Substitutions in a minibinder modeled against peptide deformylase

The target is a peptide deformylase from a bacterium of the FCB group, an enzyme that removes the formyl group from newly made proteins. The site combines a partly hydrophobic surface, formed by helices, strands and loops, with a neighboring loop in which valines and a proline lie among acidic residues.

Target sequence: MSILKVSQMGHPVLRRVADPVDRDQISSEAFRRLIRDLRETMVAYQGAGLAAPQVHVSNRILVYKSQDVDEVPEITALINPKVEPVDRDMEEEWEGCLSIPRIMGLVPRYRRIRVTAVDEGGEDLSFVSEDFEARVIQHEVDHLDGILYFDRMDDLKALTFRDEHAMFWAEHGEESDGEETS

Starting binder, 71 residues: GIETDEELFLALREEVKRLRKEYPDYEEFKREAMRAGRRLIDEYFPNGDGFWLRQQYPWLLRKMIEQLKNQ

The two are predicted to dock like this:
């Protein structure tokens, strides 16, 4: 059980196309340890997702927190994931990245995607993901292709420091203003 | 206090369900649940990194509230 070092923007690993995982490697002890360490690293840094290149492992692996109002969020691993938009409906939302500390940007993503992958048990997965979860999965899959969220932004004028965004986005009183629109 | 996001999730769900019973009017319930839920989220992330979770939990809170609209 260990917290892995997070690679930061400028490190070459974040711009490399990650290698596929051979399916027969998934049952190995080393692979199971990597998945545990990815989960724990994501939790320690309070992330919604984490891609293996962000911990200096250039393999097509990501972990993310599932999005369910009825169940405690679980951390799901996707191996060799592929994403396709279900339709062309896109939304811009603020994103940050553990590899780009203190900065955030406004990023267009597809609202609905089809995900295909292998799970940590070695079984094929295919599912539709929506909204915030879909945004996280697209963000993490981009890391596997050496893509940072800056690359997806329509306008770099929408970069901001998190402290400034928190002030702007934060609810200024408990009940009076700044809830959904500020 | 709240030390894990599992504890945060459970605290949010419990609080939202309790407030639904306390406030029969949905619009009053929604306002009170958003306020109470944001306090719980802020307690867990007082000055934290974890920008993604700071977006995820307010979204989950809104969905928990919406789920109870017709109850």

All structures and binding outcomes here are computed predictions, and none has been measured.

In the starting model, the binder's third helix sets Phe51 and Trp52 against the target surface around Glu95, Gly96 and Phe132. Its first helix lays Phe9 along the target loop from Val69 to Pro73 and pairs Asp5 with target Lys65. Each design is made from the best one so far, called the parent, and compared with it.

1. Gly50Gln/Arg62Pro probably gives a worse binder. In the parent, the binder's loop residue Gly50 grazes target Gln46, and Arg62 in the third helix grazes target Glu180. The variant cannot be placed reliably, so its contacts are unknown. Proline may disrupt the helix, or the loop may need glycine's flexibility; the pair cannot be separated.

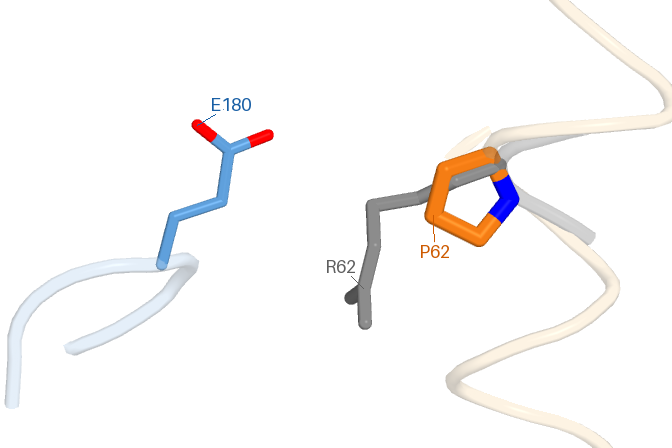
Arg62Pro laid onto the parent's pose near target Glu180, with the old side chain gray, the new one orange and target residues blue. In every panel, a dashed line is a polar contact in that particular model; the text follows the consensus of the predictions, so the two can differ.

2. Asp49Ser/Lys63Gln, compared with the parent, is predicted to reduce affinity. Binder Asp49, in the loop before the third helix, lightly touches target Gln46 and Arg162, while Lys63 in that helix rests on target Val69. No dependable pose emerges. Both substitutions remove a charge, and either could be responsible.

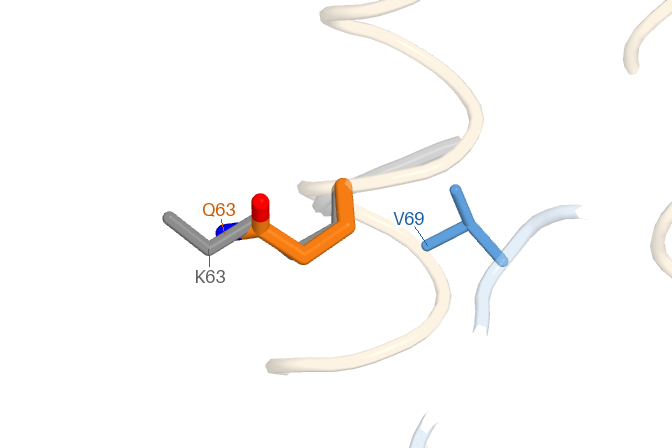
Lys63Gln laid onto the parent's pose beside target Val69.

3. Phe9Met is modeled next and appears to impair binding. The parent's ring lies against target Val69, Glu71, Val72 and Pro73, whereas the variant has no well-defined placement. In this parent, a slender, flexible methionine may be unable to replace that broad contact.

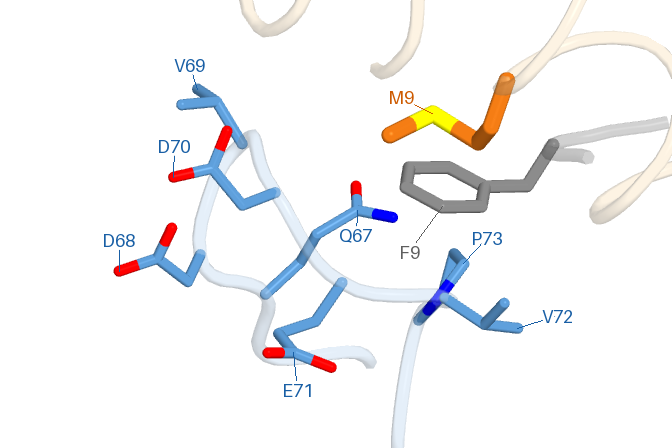
Phe9Met with the target stretch from Gln67 to Pro73.

4. With Gln55Glu, predicted binding deteriorates. Binder Gln55, in the third helix, hydrogen-bonds to the backbone of target Trp94 and leans on Phe132. Glutamate keeps the shape but is charged and lacks the amide donor. Without a reliable pose, the cause of the decline remains open.

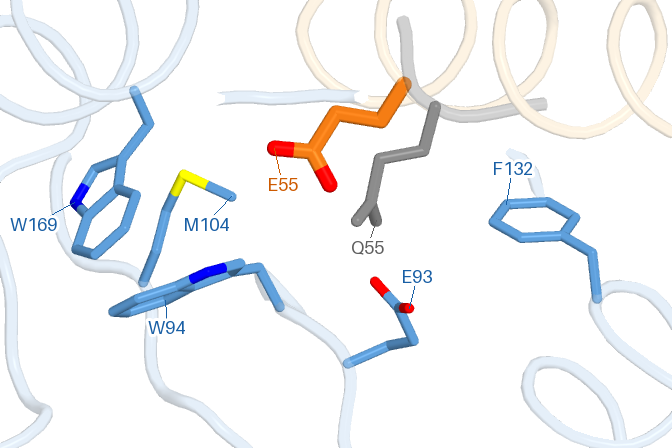
Gln55Glu with target Glu93, Trp94, Met104 and Phe132.

5. Bearing Gln56Glu, the binder is expected to hold the target less strongly. The parent's Gln56, also in the third helix, contacts target Phe132, and the variant's position is uncertain. A plausible inference is that a carboxylate is costly to shield from water beside an aromatic ring.

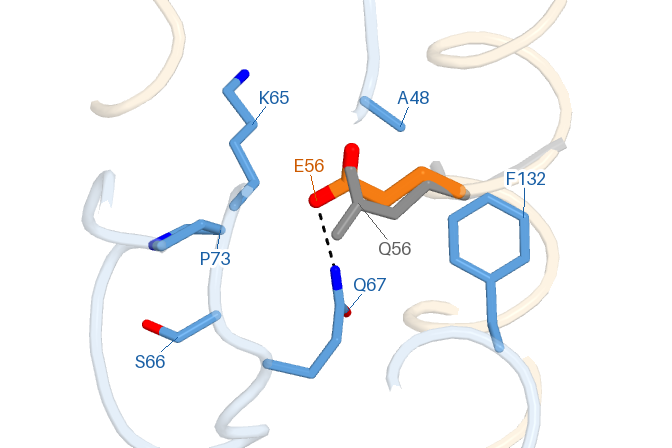
Gln56Glu with target Lys65, Gln67, Pro73 and Phe132.

6. Glu6Tyr/Leu60Ile is likely to make a poorer binder. Glu6 in the binder's first helix meets target Val72, and Leu60 in the third meets target Gln67. The model does not settle on a pose. Tyrosine adds bulk and isoleucine branches close to the helical backbone, but neither effect is isolated.

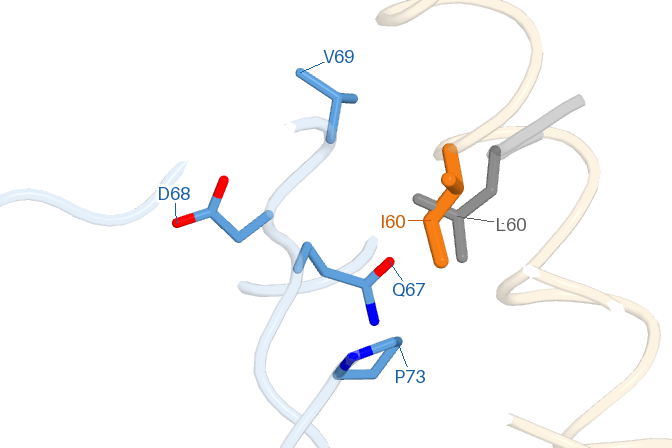
Leu60Ile with target Gln67, Asp68, Val69 and Pro73.

7. Relative to the parent, Lys63Ala is predicted to lower affinity. Alanine removes both the chain that lies on target Val69 and a positive charge near the acidic loop, and the variant is not placed with confidence. Together with design 2, this suggests that lysine's length or charge is useful here.

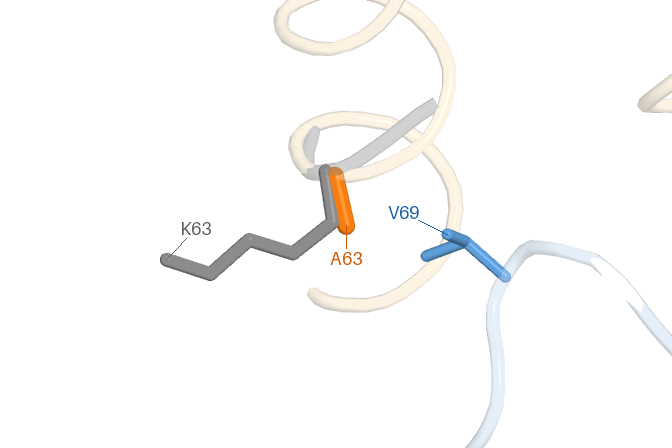
Lys63Ala laid onto the parent's pose beside target Val69.

8. In the model, Arg35Lys/Phe51Val appears to leave binding about the same. Position 35, in the binder's second helix, makes no sustained target contact with either residue. Val51 keeps the ring's contacts with target Gly96, Met104 and Arg162 but gives up Trp94 and Glu95, while binder Gln56 gains target Gln67. A smaller hydrophobic group thus seems tolerable at 51. The parent is retained.

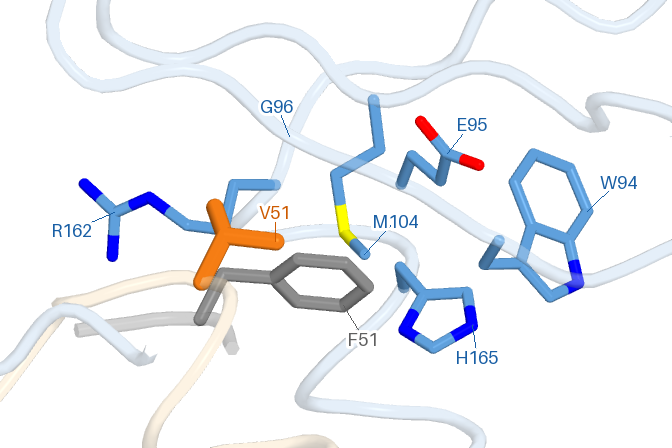
Phe51Val with target Trp94, Glu95, Gly96, Met104 and Arg162.

9. Under Gln55Asp, predicted binding holds roughly steady. The shorter side chain loses the hydrogen bond to target Trp94 and the contact with Phe132, and only brushes Met104. Binder Leu53 gains a backbone hydrogen bond with target Gln46, which may compensate. Negative charge or the lost Trp94 bond alone therefore seems insufficient to explain design 4. Neither acid is kept.

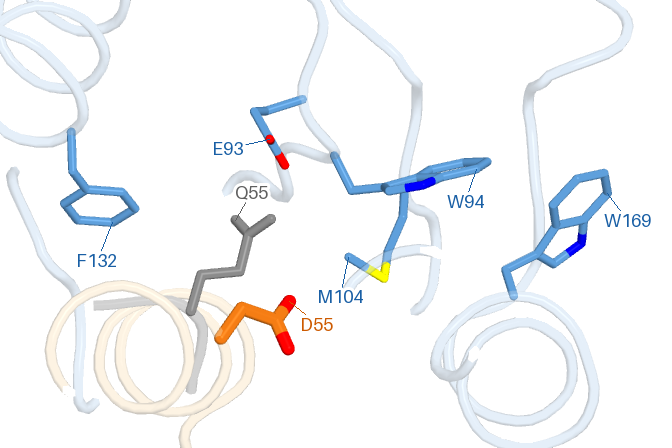
Gln55Asp with target Glu93, Trp94, Met104 and Phe132.

10. Carrying Arg13His/Leu53Gln, the binder is expected to bind with similar strength. In the first helix, His13 hydrogen-bonds to the backbone of target Val69, where arginine reached that of Asp70. In the third, Gln53 retains target Gln46 but loses Gly47 and Lys65. Binder Phe51 also leaves target Gly96, and binder Trp52 leaves His139. These losses do not explain the even outcome, and the parent stays.

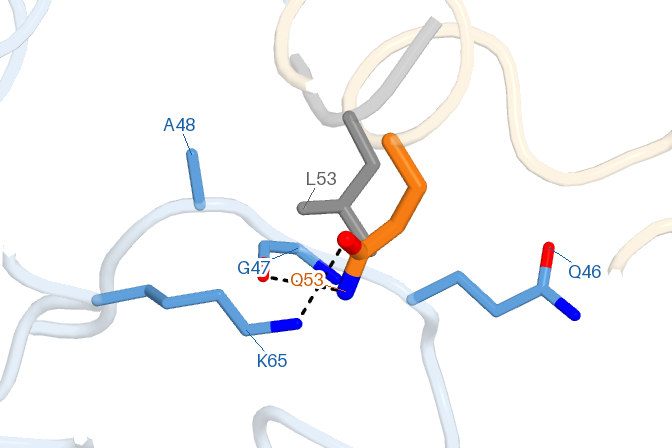
Leu53Gln with target Gln46, Gly47, Ala48 and Lys65.

11. Gly48Thr probably gives a far better binder. Neither residue at this binder loop position touches the target consistently. Elsewhere, binder Ile2 gains target Glu74 and Ile75, Phe9 gains Asp70, and Leu53 loses Gly47. Threonine may restrict the loop and so help seat the helices, although the local contacts do not account for so large a gain. This design becomes the parent.

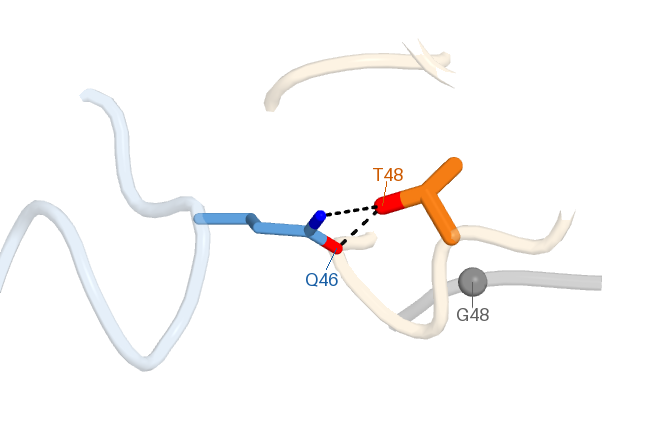
Gly48Thr near target Gln46.

12. Against the new parent, Asp5Ser is predicted to reduce affinity sharply. Binder Asp5 lies against target Lys65 and forms a salt bridge with it, which neutral serine cannot do. The variant has no trustworthy pose. The ion pair is probably an important anchor for the first helix.

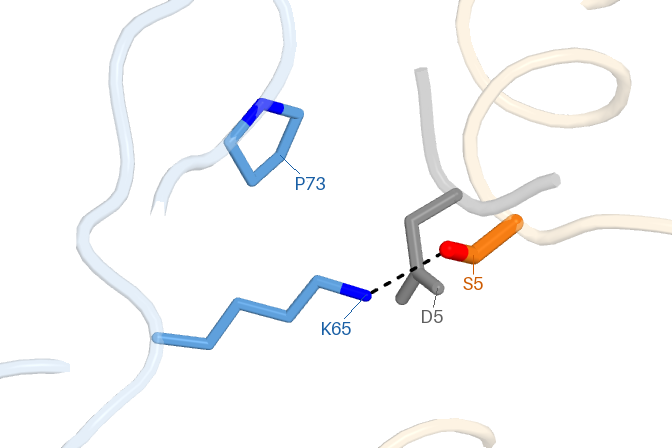
Asp5Ser with target Lys65 and Pro73.

13. When modeled, Phe9Tyr/Arg62Tyr appears to impair binding severely. Binder Phe9 now touches every target residue from Val69 to Pro73, while Arg62 has no lasting contact. No reliable placement is found. The added hydroxyl at 9 may fit poorly against the loop, but the tyrosine at 62 could also contribute.

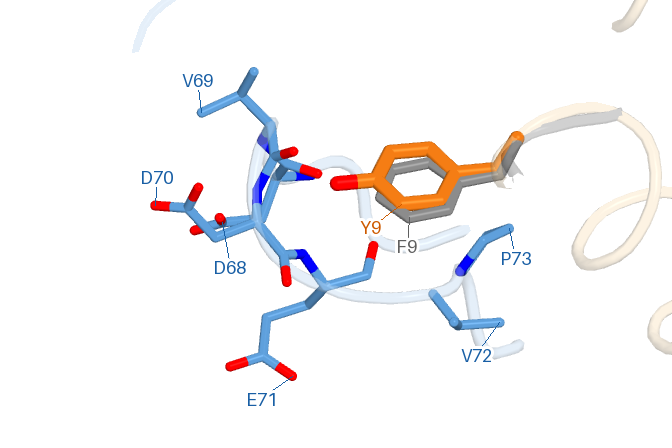
Phe9Tyr laid onto the parent's pose along target Asp68 to Pro73.

14. With Gln55Ala/Trp59His, predicted binding improves. In this parent, binder Gln55 contacts only target Phe132, and alanine preserves that contact. One turn along the helix, His59 also stays on Phe132, gives up tryptophan's contact with Asp131 and hydrogen-bonds to target Gln67. Binder Phe51 loses target Gly96. Smaller side chains and the new polar bond may suit this surface, though the credit cannot be divided. Both substitutions are carried forward.

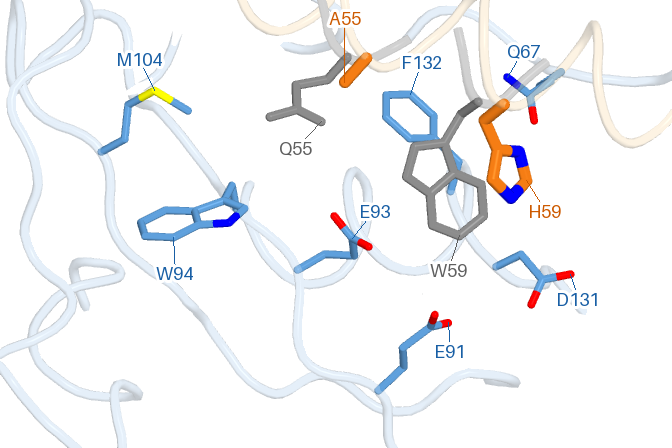
Trp59His and Gln55Ala with target Gln67, Trp94, Asp131 and Phe132.

15. Bearing Trp52Met/Gln56Met/Pro58Ala, the binder is expected to hold the target more strongly. Met52 keeps target Glu95, Gly96 and Phe132, but loses tryptophan's contacts with Gly47, Ala48, Val136 and His139 and its hydrogen bond to the Gly96 backbone. Met56 trades a hydrogen bond with target Gln67 for packing against Lys65, Gln67, Pro73 and Phe132. Position 58 makes no steady contact before or after, though alanine may regularize the third helix.

Elsewhere, binder Glu6, Phe45 and Thr48 gain target Val72, Gln46 and Arg162, respectively, while Ile2 leaves Glu74 and Ile75 and Phe9 leaves Asp70. Broader nonpolar packing at 56 may offset the smaller residue at 52, but no substitution is tested alone. All three enter the parent.

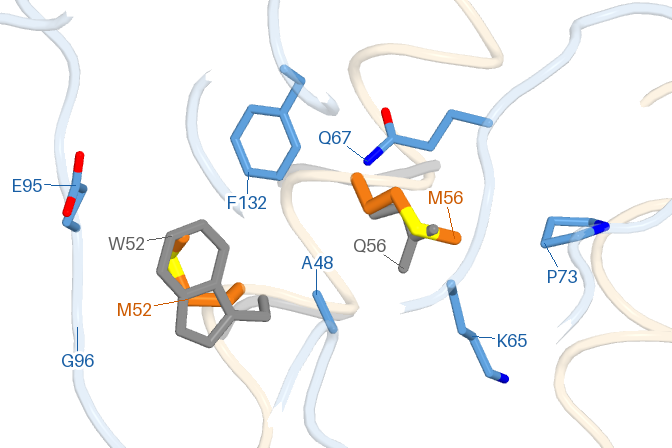
Trp52Met and Gln56Met with target Lys65, Gln67, Pro73, Glu95, Gly96 and Phe132.

16. Phe9Met/Arg62Asn is likely to make a better binder. Met9 keeps only target Pro73, giving up Val69, Glu71 and Val72, and position 62 has no steady contact with either residue. The pose shifts: binder Ile2 regains target Ile75, Asp5 packs against Lys65, and Arg13 hydrogen-bonds to the Val69 backbone. Binder Leu10 leaves target Val72, and Thr48 loses a hydrogen bond to target Asp163. Since Phe9Met alone is unfavorable in design 3, its effect probably depends on the intervening substitutions or on Asn62. The pair is kept.

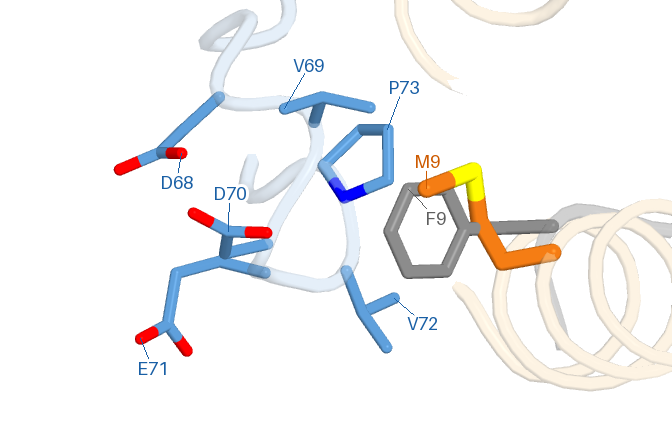
Phe9Met along target Asp68 to Pro73.

17. Compared with the parent, Leu53Ile is predicted to weaken binding. Both isomers contact target Gln46, Gly47, Ala48 and Lys65, so the local contacts offer no explanation. The distant binder Ile2 loses target Ile75. Branching near the backbone may disturb the third helix in a way that the glutamine of design 10 does not. Leucine is retained.

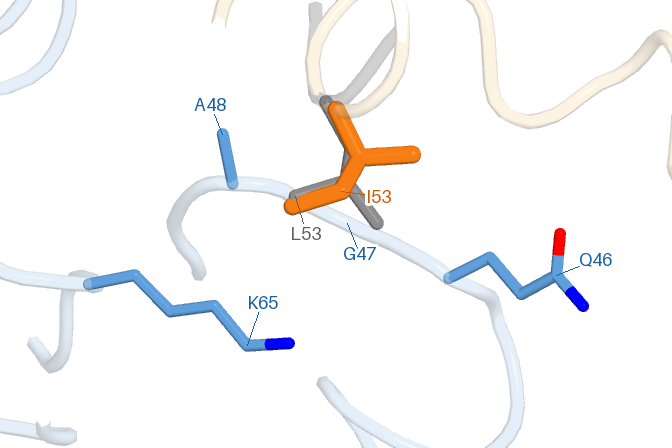
Leu53Ile with target Gln46, Gly47, Ala48 and Lys65.

Design 16 is the best overall, with a confidently modeled interface and far better predicted binding than the start. It carries Phe9Met/Gly48Thr/Trp52Met/Gln55Ala/Gln56Met/Pro58Ala/Trp59His/Arg62Asn.

Final binder: GIETDEELMLALREEVKRLRKEYPDYEEFKREAMRAGRRLIDEYFPNTDGFMLRAMYAHLLNKMIEQLKNQ

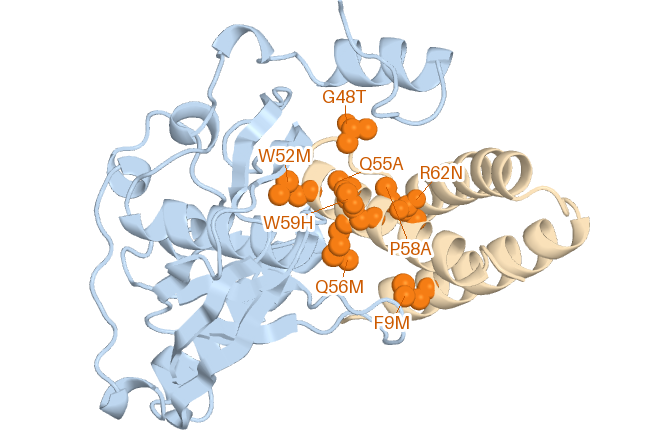
The whole final complex, with the target pale blue, the binder pale orange and side chains that differ from the start as orange spheres.

For this target, the predictions favor a third helix that surrounds target Phe132 with modest, mostly nonpolar side chains: Met52, Ala55, Met56 and His59, all introduced in combinations. Beside them, a hydrophobic residue at binder position 51 covers target Met104, and leucine at 53 fits the stretch from target Gln46 to Ala48. Threonine at binder position 48 gives the clearest single gain. In the final model it hydrogen-bonds to target Arg162, which also forms a salt bridge with binder Asp49.

Along the target's acidic loop, the predictions favor a hydrophobic residue at binder position 9 against Pro73, with phenylalanine or methionine preferred according to context. Binder Leu60, Lys63 and Met64 cover target Val69, and Arg13 pairs with target Asp70. Just outside the loop, target Lys65 calls for an acidic partner at binder position 5.

The models argue against serine at binder position 5, alanine at 63, glutamate at 55 or 56, and isoleucine at 53. Proline or tyrosine at 62 and tyrosine at 6 or 9 are also suspect, although each appears only in a pair.